Client: The target is an IS110 family transposase from Rhodococcus.

Target sequence: MIVIGIDPHKSSHTATAVDPATNTDLGSIRIDATRAGYTTLIRWAKAWPTRTWAVENAYGLGHHLAQWLLNLGELVLDVPVTATARVRQLSRGGRRKR

Starting binder: QRLRAERRVEVYDANGNEVLEMFQPEATDGEEATLPATEVFGADGNELPVDESPVTVTRAEVENGVPAREQTETVTDEDGNTYTVITVVTFSLD

Modelled complex:
Amino acid sequence: MIVIGIDPHKSSHTATAVDPATNTDLGSIRIDATRAGYTTLIRWAKAWPTRTWAVENAYGLGHHLAQWLLNLGELVLDVPVTATARVRQLSRGGRRKR
Amino acid sequence: QRLRAERRVEVYDANGNEVLEMFQPEATDGEEATLPATEVFGADGNELPVDESPVTVTRAEVENGVPAREQTETVTDEDGNTYTVITVVTFSLD
Repeated sequence: MIVIGIDPHKSSHTATAVDPATNTDLGSIRIDATRAGYTTLIRWAKAWPTRTWAVENAYGLGHHLAQWLLNLGELVLDVPVTATARVRQLSRGGRRKR
Repeated sequence: QRLRAERRVEVYDANGNEVLEMFQPEATDGEEATLPATEVFGADGNELPVDESPVTVTRAEVENGVPAREQTETVTDEDGNTYTVITVVTFSLD
């Protein structure tokens, strides 16, 4: 199962795919915050058929994308900005072998 | 030392506006790293006919200083829209 983290901004969104079992960064994409950009995002995500979306600020800047994904039947989690930073740090710490 | 290969893709429309950025990392403890094939898209979500074929690099090649690869392509989608696609592939050991 792959987790796709969404970092939303007013005019664009960045998505990063991560394998949480191995702490592997699988890639990222930045799209315009438009219907066409959302279509590109879902096509990119087809690389990972079993996936969960972790949308930052899903009641603010990430709200529209989160609702769009939910309407497609995608599995979506709301991630507060602070919690997202901690989750990313834990994943990198385990992988980096400090 | 981990062997790394990374692909970065930027797509620009005919007016020079950036419409897409993609990043694809690969790292391994083994002897080869492979960046798999990927799809690249224009502003309307149409797939672009670009050469994003798999890239394989060996540990020996990186130890011998294989250079970064940069490619710029001008492509037209099925609707006639023209894009400039810039791809940079870099290699490293860490």

Consultant: The structures and binding outcomes here are all predictions, with no measurements behind them.

Client: What does p.Gln24Met do to the binder?

Consultant: Gln24, on the binder's second strand, only grazes target Gly27. The prediction is essentially unchanged, so the starting design remains the current lead. Methionine also just brushes Gly27, while binder Phe41 and Gly45 gain contacts with target Trp44 and Thr40 to no clear benefit.

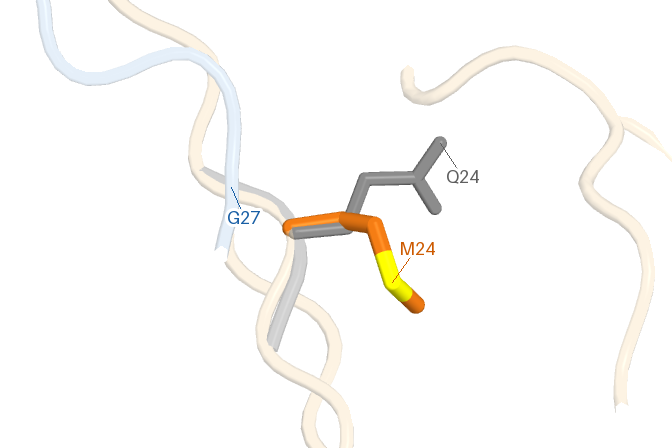
The p.Gln24Met change beside target Gly27, with the old side chain gray, the new one orange and the target blue. Only one of the repeated predictions is pictured each time, with dashes for its possible hydrogen bonds; a bond that most other predictions lack is treated as absent in the text.

Client: What about p.Arg4Leu + p.Pro25Trp + p.Ala43Ile?

Consultant: Binder Arg4 has no steady partner, Pro25 rests against target Asp25, Leu26 and Gly27, and Ala43 skims target Ala36. The modelled interface deteriorates sharply, with no reliable placement. Tryptophan may crowd the proline's site, but no change is isolated.

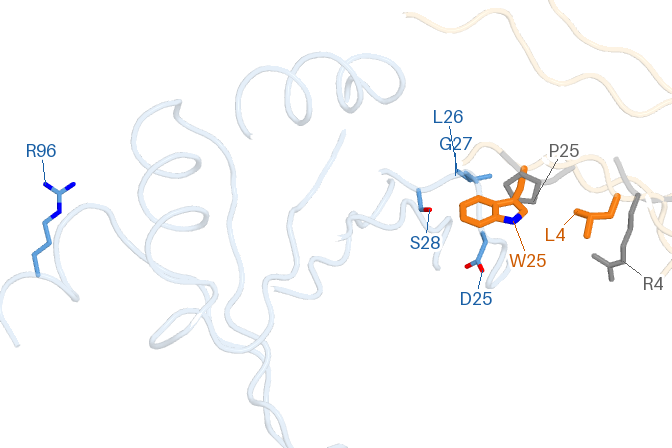
Changes p.Pro25Trp + p.Arg4Leu, with target Asp25 through Ser28 and Arg96.

Client: And p.Glu21Tyr?

Consultant: Binder Glu21 holds target Arg30 by a backbone hydrogen bond and a salt bridge. Tyrosine comes out far behind in the prediction. The binder shifts, pairing Tyr21 with target Ser28 and losing its Glu18 bridge to Arg30. The ring may suit the original strand alignment poorly.

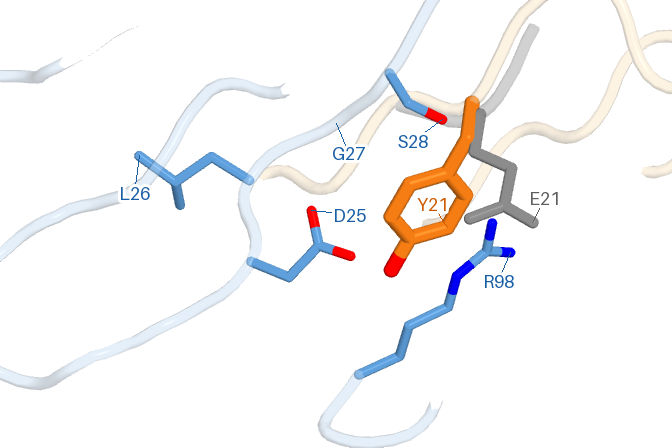
Change p.Glu21Tyr near target Gly27, Ser28 and Arg98, with the old binder overlaid on the new pose.

Client: How does p.Glu21Met compare?

Consultant: It replaces the same salt-bridging glutamate and is predicted to boost binding, becoming the current lead. Met21 keeps the backbone bond and lies against target Arg30. Its flexible chain probably suits the hydrocarbon stretch of arginine.

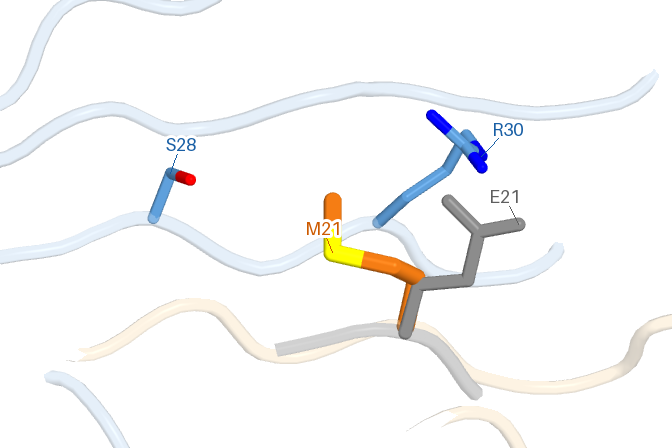
Change p.Glu21Met, with target Ser28 and Arg30.

Client: What happens with p.Glu26Arg?

Consultant: Binder Glu26 makes no lasting contact. The change is predicted to be harmless but no gain, and is not kept. Arg26 hydrogen-bonds to the backbone of target Leu26, while binder Pro25 leaves target Leu26 and Gly27, perhaps an even trade.

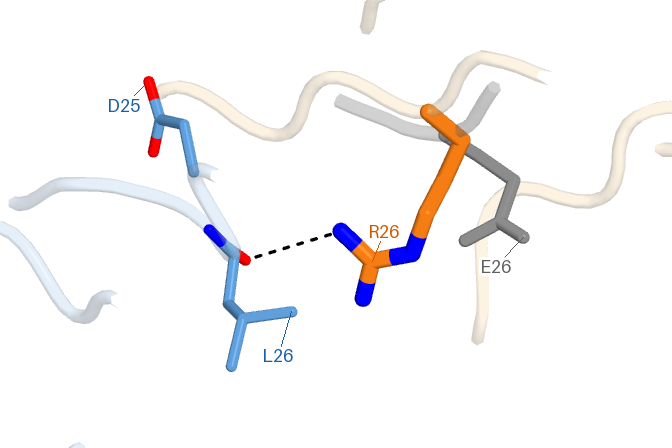
Change p.Glu26Arg, with target Asp25 and Leu26.

Client: And p.Glu18Met + p.Phe23Tyr + p.Gly45Phe?

Consultant: Binder Glu18 forms a salt bridge with target Arg30, while the Phe23 and Gly45 backbones bond to target Ser28 and Arg43. The set is computed to be strongly unfavorable and yields no trustworthy pose. Losing the bridge or the loop's flexible glycine could be responsible.

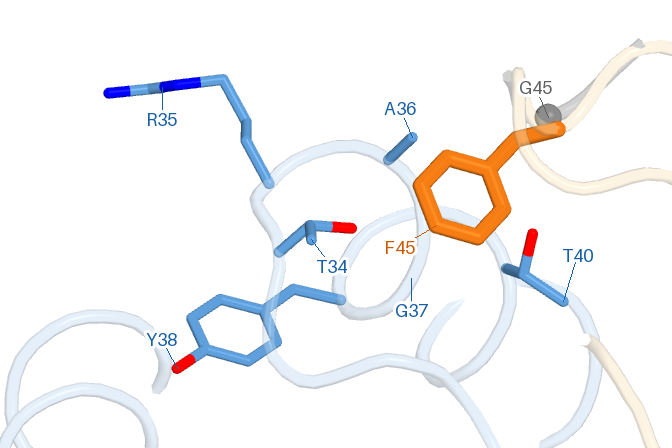
Change p.Gly45Phe overlaid on the earlier pose, with target Thr34 through Tyr38 and Thr40.

Client: How about p.Leu20Trp + p.Pro25Asn + p.Ala43Asn?

Consultant: Binder Leu20 sits against target Ile29, Pro25 against target Asp25 through Gly27, and Ala43 just reaches target Ala36. This round falls far behind in the prediction, without a dependable pose. Tryptophan's bulk is one possible cause.

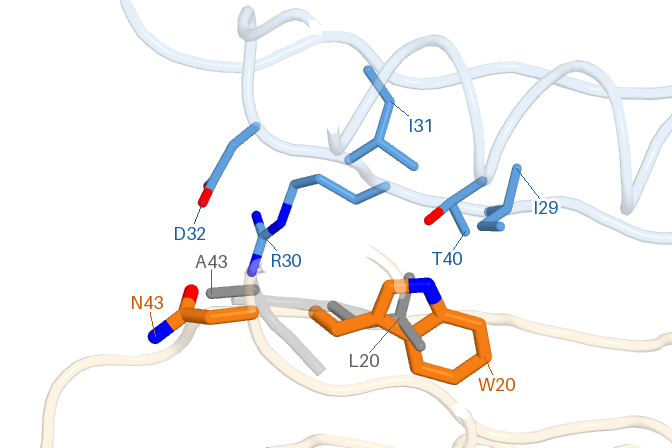
Changes p.Leu20Trp + p.Ala43Asn, with target Ile29 through Asp32 and Thr40.

Client: What does p.Gln24Met do now that the binder carries Met21?

Consultant: Here Gln24 has no steady target contact. The change is predicted to be very harmful, leaving the placement uncertain. The contacts do not explain why it was neutral before, so the result evidently depends on the background.

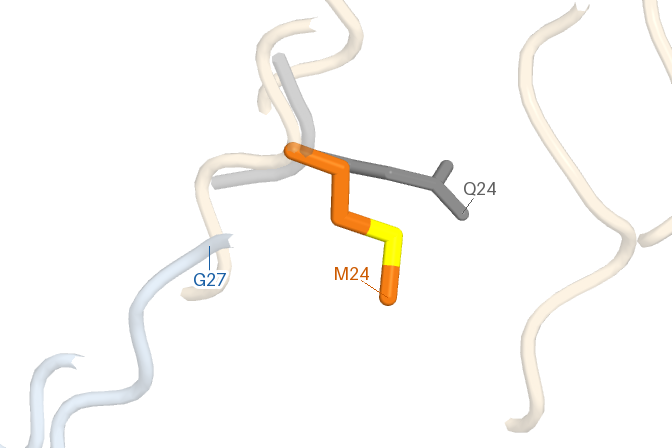
Change p.Gln24Met overlaid on the earlier pose, with target Gly27.

Client: And p.Leu20Phe + p.Phe23Leu + p.Phe41Met?

Consultant: Binder Leu20 touches target Ile29, Phe23 pairs with target Ser28, and Phe41 leans on target Thr40 and Arg43. The modelled interface deteriorates badly, and no convincing complex emerges. All stay hydrophobic, which suggests that shape matters too.

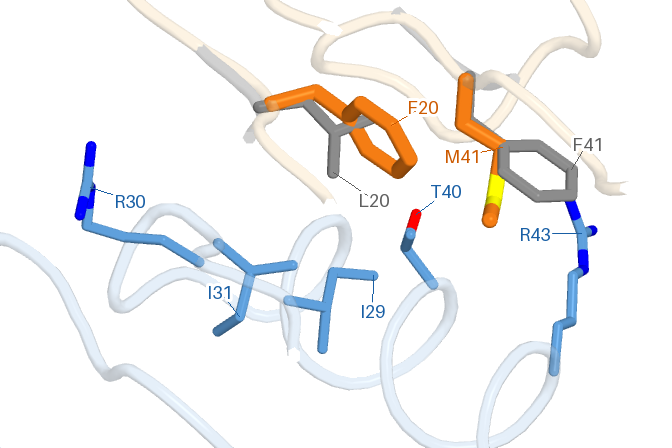
Changes p.Leu20Phe + p.Phe41Met on the earlier pose, with target Ile29, Thr40 and Arg43.

Client: What of p.Arg8His + p.Leu20Phe + p.Met21Arg?

Consultant: Binder Arg8 lies near the like-charged target Arg30, which Met21 contacts, and Leu20 meets target Ile29. The combination is predicted to diminish binding greatly, with no settled pose. Arg21 might repel target Arg30, or Phe20 might fit poorly.

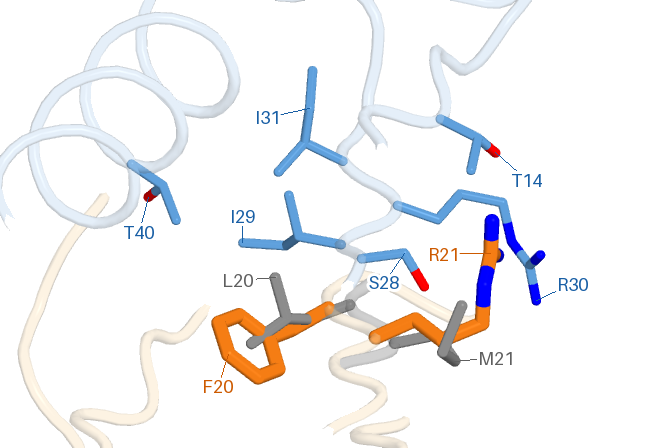
Changes p.Met21Arg + p.Leu20Phe on the earlier pose, with target Ser28 through Ile31.

Client: And p.Met22Ile + p.Phe23Glu + p.Glu26Arg?

Consultant: Binder Met22 touches target Ile29, Phe23 pairs with the backbone of target Ser28, and Glu26 is unengaged. The modelled interface improves, and this becomes the current lead. Ile22 and Glu23 preserve those contacts, Arg26 bonds to and rests on target Leu26, and binder Glu47 gains a salt bridge to target Arg43. Binder Pro25 loses target Leu26 and Gly27. Since Arg26 alone was neutral, the gain probably needs at least one of its companions.

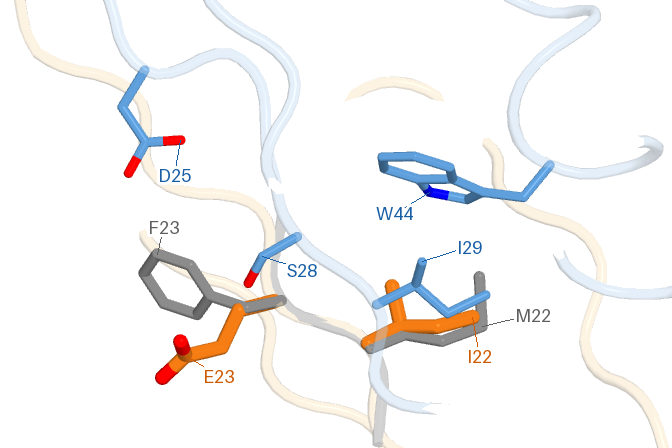
Changes p.Met22Ile + p.Phe23Glu, with target Asp25, Ser28, Ile29 and Trp44.

Client: How does p.Ile22Tyr fare?

Consultant: Binder Ile22 nestles against target Ile29. Tyrosine is computed to be highly unfavorable. It keeps that contact and reaches target Trp44, but binder Glu47 loses its bridge. The ring may be too bulky despite the added contact.

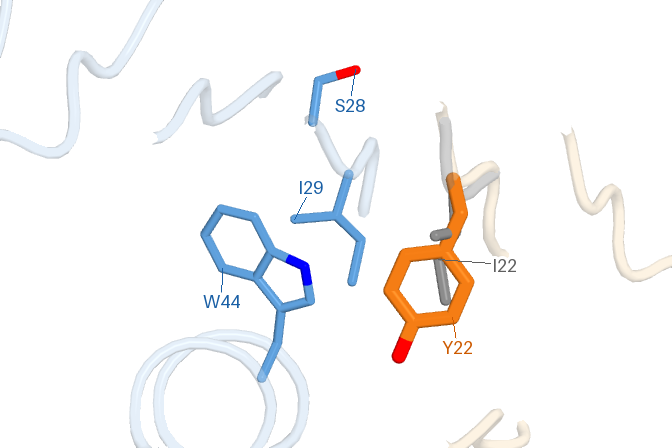
Change p.Ile22Tyr, with target Ser28, Ile29 and Trp44.

Client: And p.Leu20Glu + p.Met21Phe + p.Pro25Val?

Consultant: These binder residues contact target Ile29, Arg30 and Asp25, respectively. The variant comes out far behind in the prediction and cannot be placed reliably. A charge beside hydrophobic Ile29 is a plausible cost.

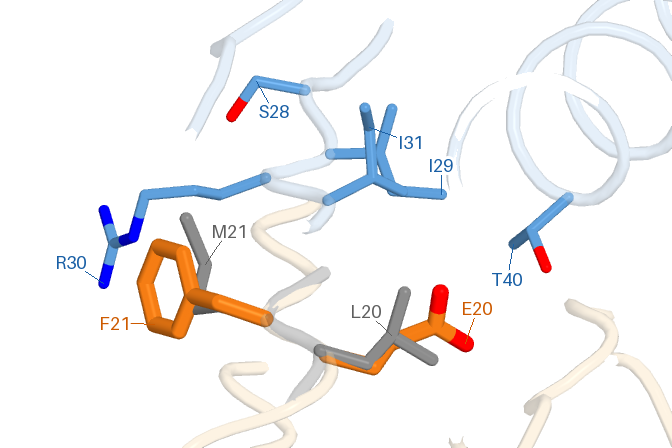
Changes p.Leu20Glu + p.Met21Phe on the earlier pose, with target Ser28 through Ile31.

Client: What about p.Leu20Trp alone?

Consultant: It replaces the leucine lying on target Ile29 and is predicted to diminish binding severely. No credible pose remains, suggesting that the site cannot accommodate so large a ring.

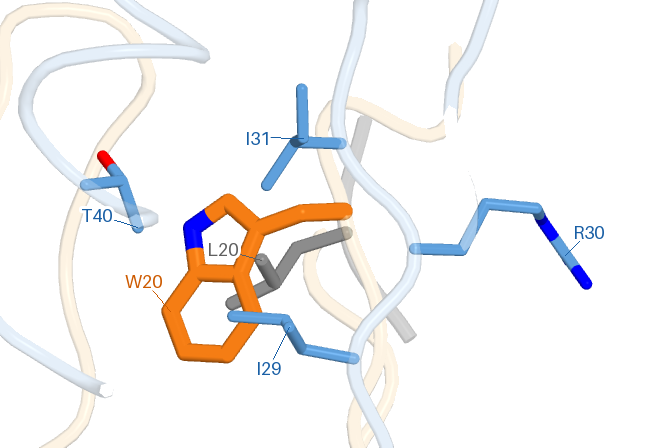
Change p.Leu20Trp, with target Ile29 through Ile31 and Thr40.

Client: And p.Pro25Lys?

Consultant: Binder Pro25 now rests only on target Asp25. Lysine comes out ahead in the prediction and joins the current lead. It keeps that contact, adding a salt bridge to Asp25 and a backbone bond to target Leu26, although binder Glu47 loses its bridge. Lysine supplies a positive charge and the backbone NH that proline lacks, probably extending the strand pairing.

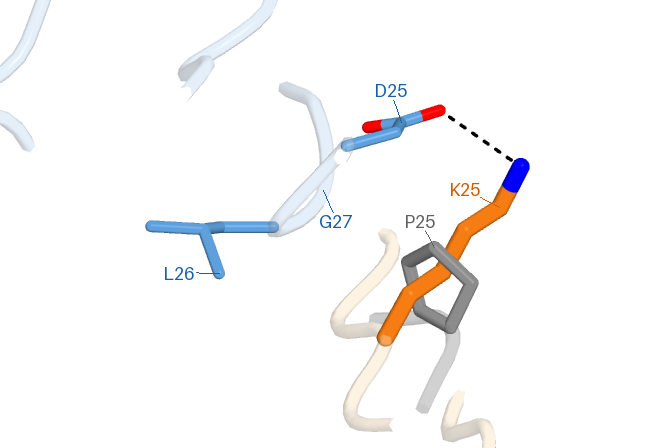
Change p.Pro25Lys, with target Asp25, Leu26 and Gly27.

Client: What does p.Leu20Arg do?

Consultant: Binder Leu20 still sits on target Ile29. With arginine, the modelled interface deteriorates steeply. Arg20 leaves Ile29 to touch target Thr40 and form a salt bridge with target Asp32, apparently a poor substitute for the hydrophobic contact.

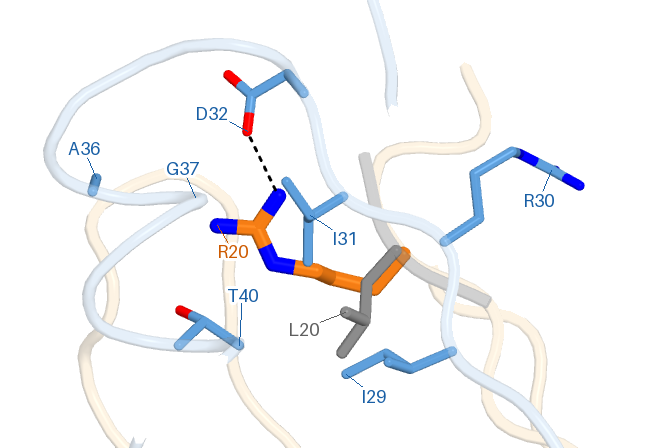
Change p.Leu20Arg, with target Ile29, Asp32 and Thr40.

Client: And p.Val19Ile + p.Met21Leu + p.Glu39Leu?

Consultant: Binder Val19 grazes target Arg30 and Asp32, Met21 holds target Arg30, and Glu39 brushes target Arg43. The set is predicted to be very harmful. Yet Leu21 retains methionine's contacts, Ile19 still skims Asp32, and Leu39 gives up only a faint touch, so the contacts offer no clear explanation.

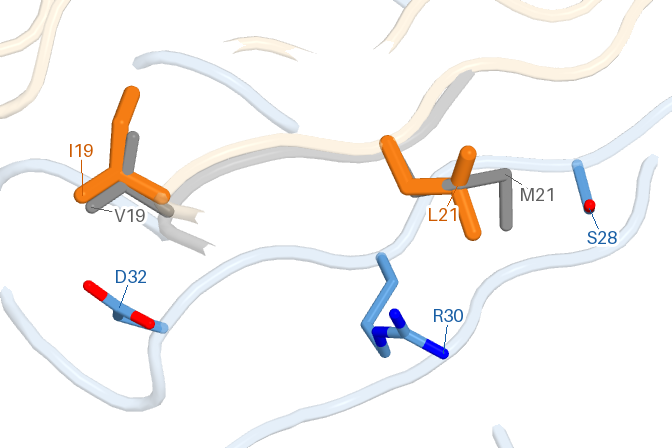
Changes p.Met21Leu + p.Val19Ile, with target Ser28, Arg30 and Asp32.

Client: How about p.Leu20Asp + p.Met21Tyr + p.Glu23Leu?

Consultant: These binder positions meet target Ile29, Arg30 and Ser28, respectively. The round is computed to be strongly unfavorable, with no dependable pose. Charge at 20 and a ring at 21 are both suspects, given earlier rounds.

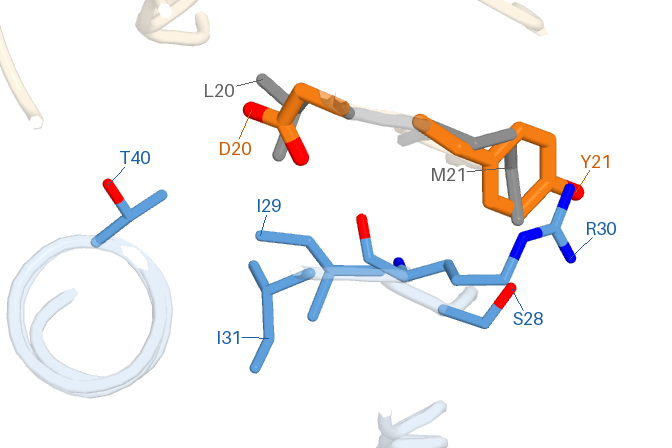
Changes p.Met21Tyr + p.Leu20Asp on the earlier pose, with target Ser28 through Ile31.

Client: Which design is best overall?

Consultant: The one carrying p.Glu21Met + p.Met22Ile + p.Phe23Glu + p.Pro25Lys + p.Glu26Arg. It comes out far ahead of the start in the prediction, with a confidently modelled interface.

Final binder: QRLRAERRVEVYDANGNEVLMIEQKRATDGEEATLPATEVFGADGNELPVDESPVTVTRAEVENGVPAREQTETVTDEDGNTYTVITVVTFSLD

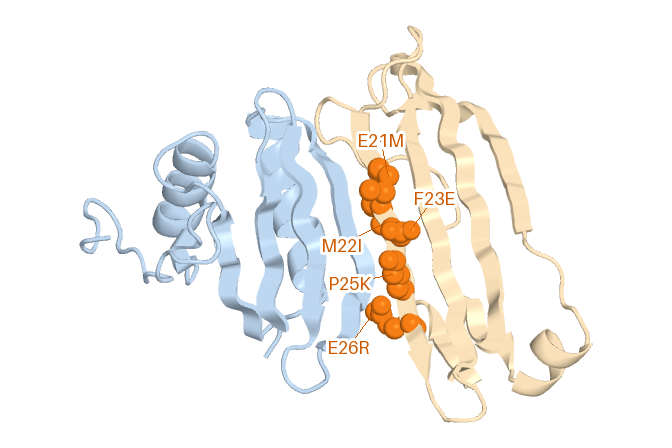
The final complex, with the target pale blue, the binder pale orange and side chains that differ from the start as orange spheres.

Client: So what does this target want from a binder?

Consultant: The predictions favor a binder strand whose backbone pairs with target Leu26, Ser28 and Arg30. Along it, they favor moderately sized aliphatic side chains, Leu20 and Ile22, against target Ile29, and flexible Met21 along target Arg30. Position 23 pairs through its backbone and accepts glutamate. Lys25 complements target Asp25, while Arg26 reaches target Leu26, though without a gain by itself. In the binder's loops, Glu18 bridges to target Arg30 and Phe41 covers target Thr40 and Arg43, but neither is changed in isolation.

The predictions argue against tryptophan or arginine at binder position 20, tyrosine at 21 or 22, and methionine at 24 alongside Met21. Every variant that replaces Leu20 is predicted to fare far worse, even one that gains a salt bridge.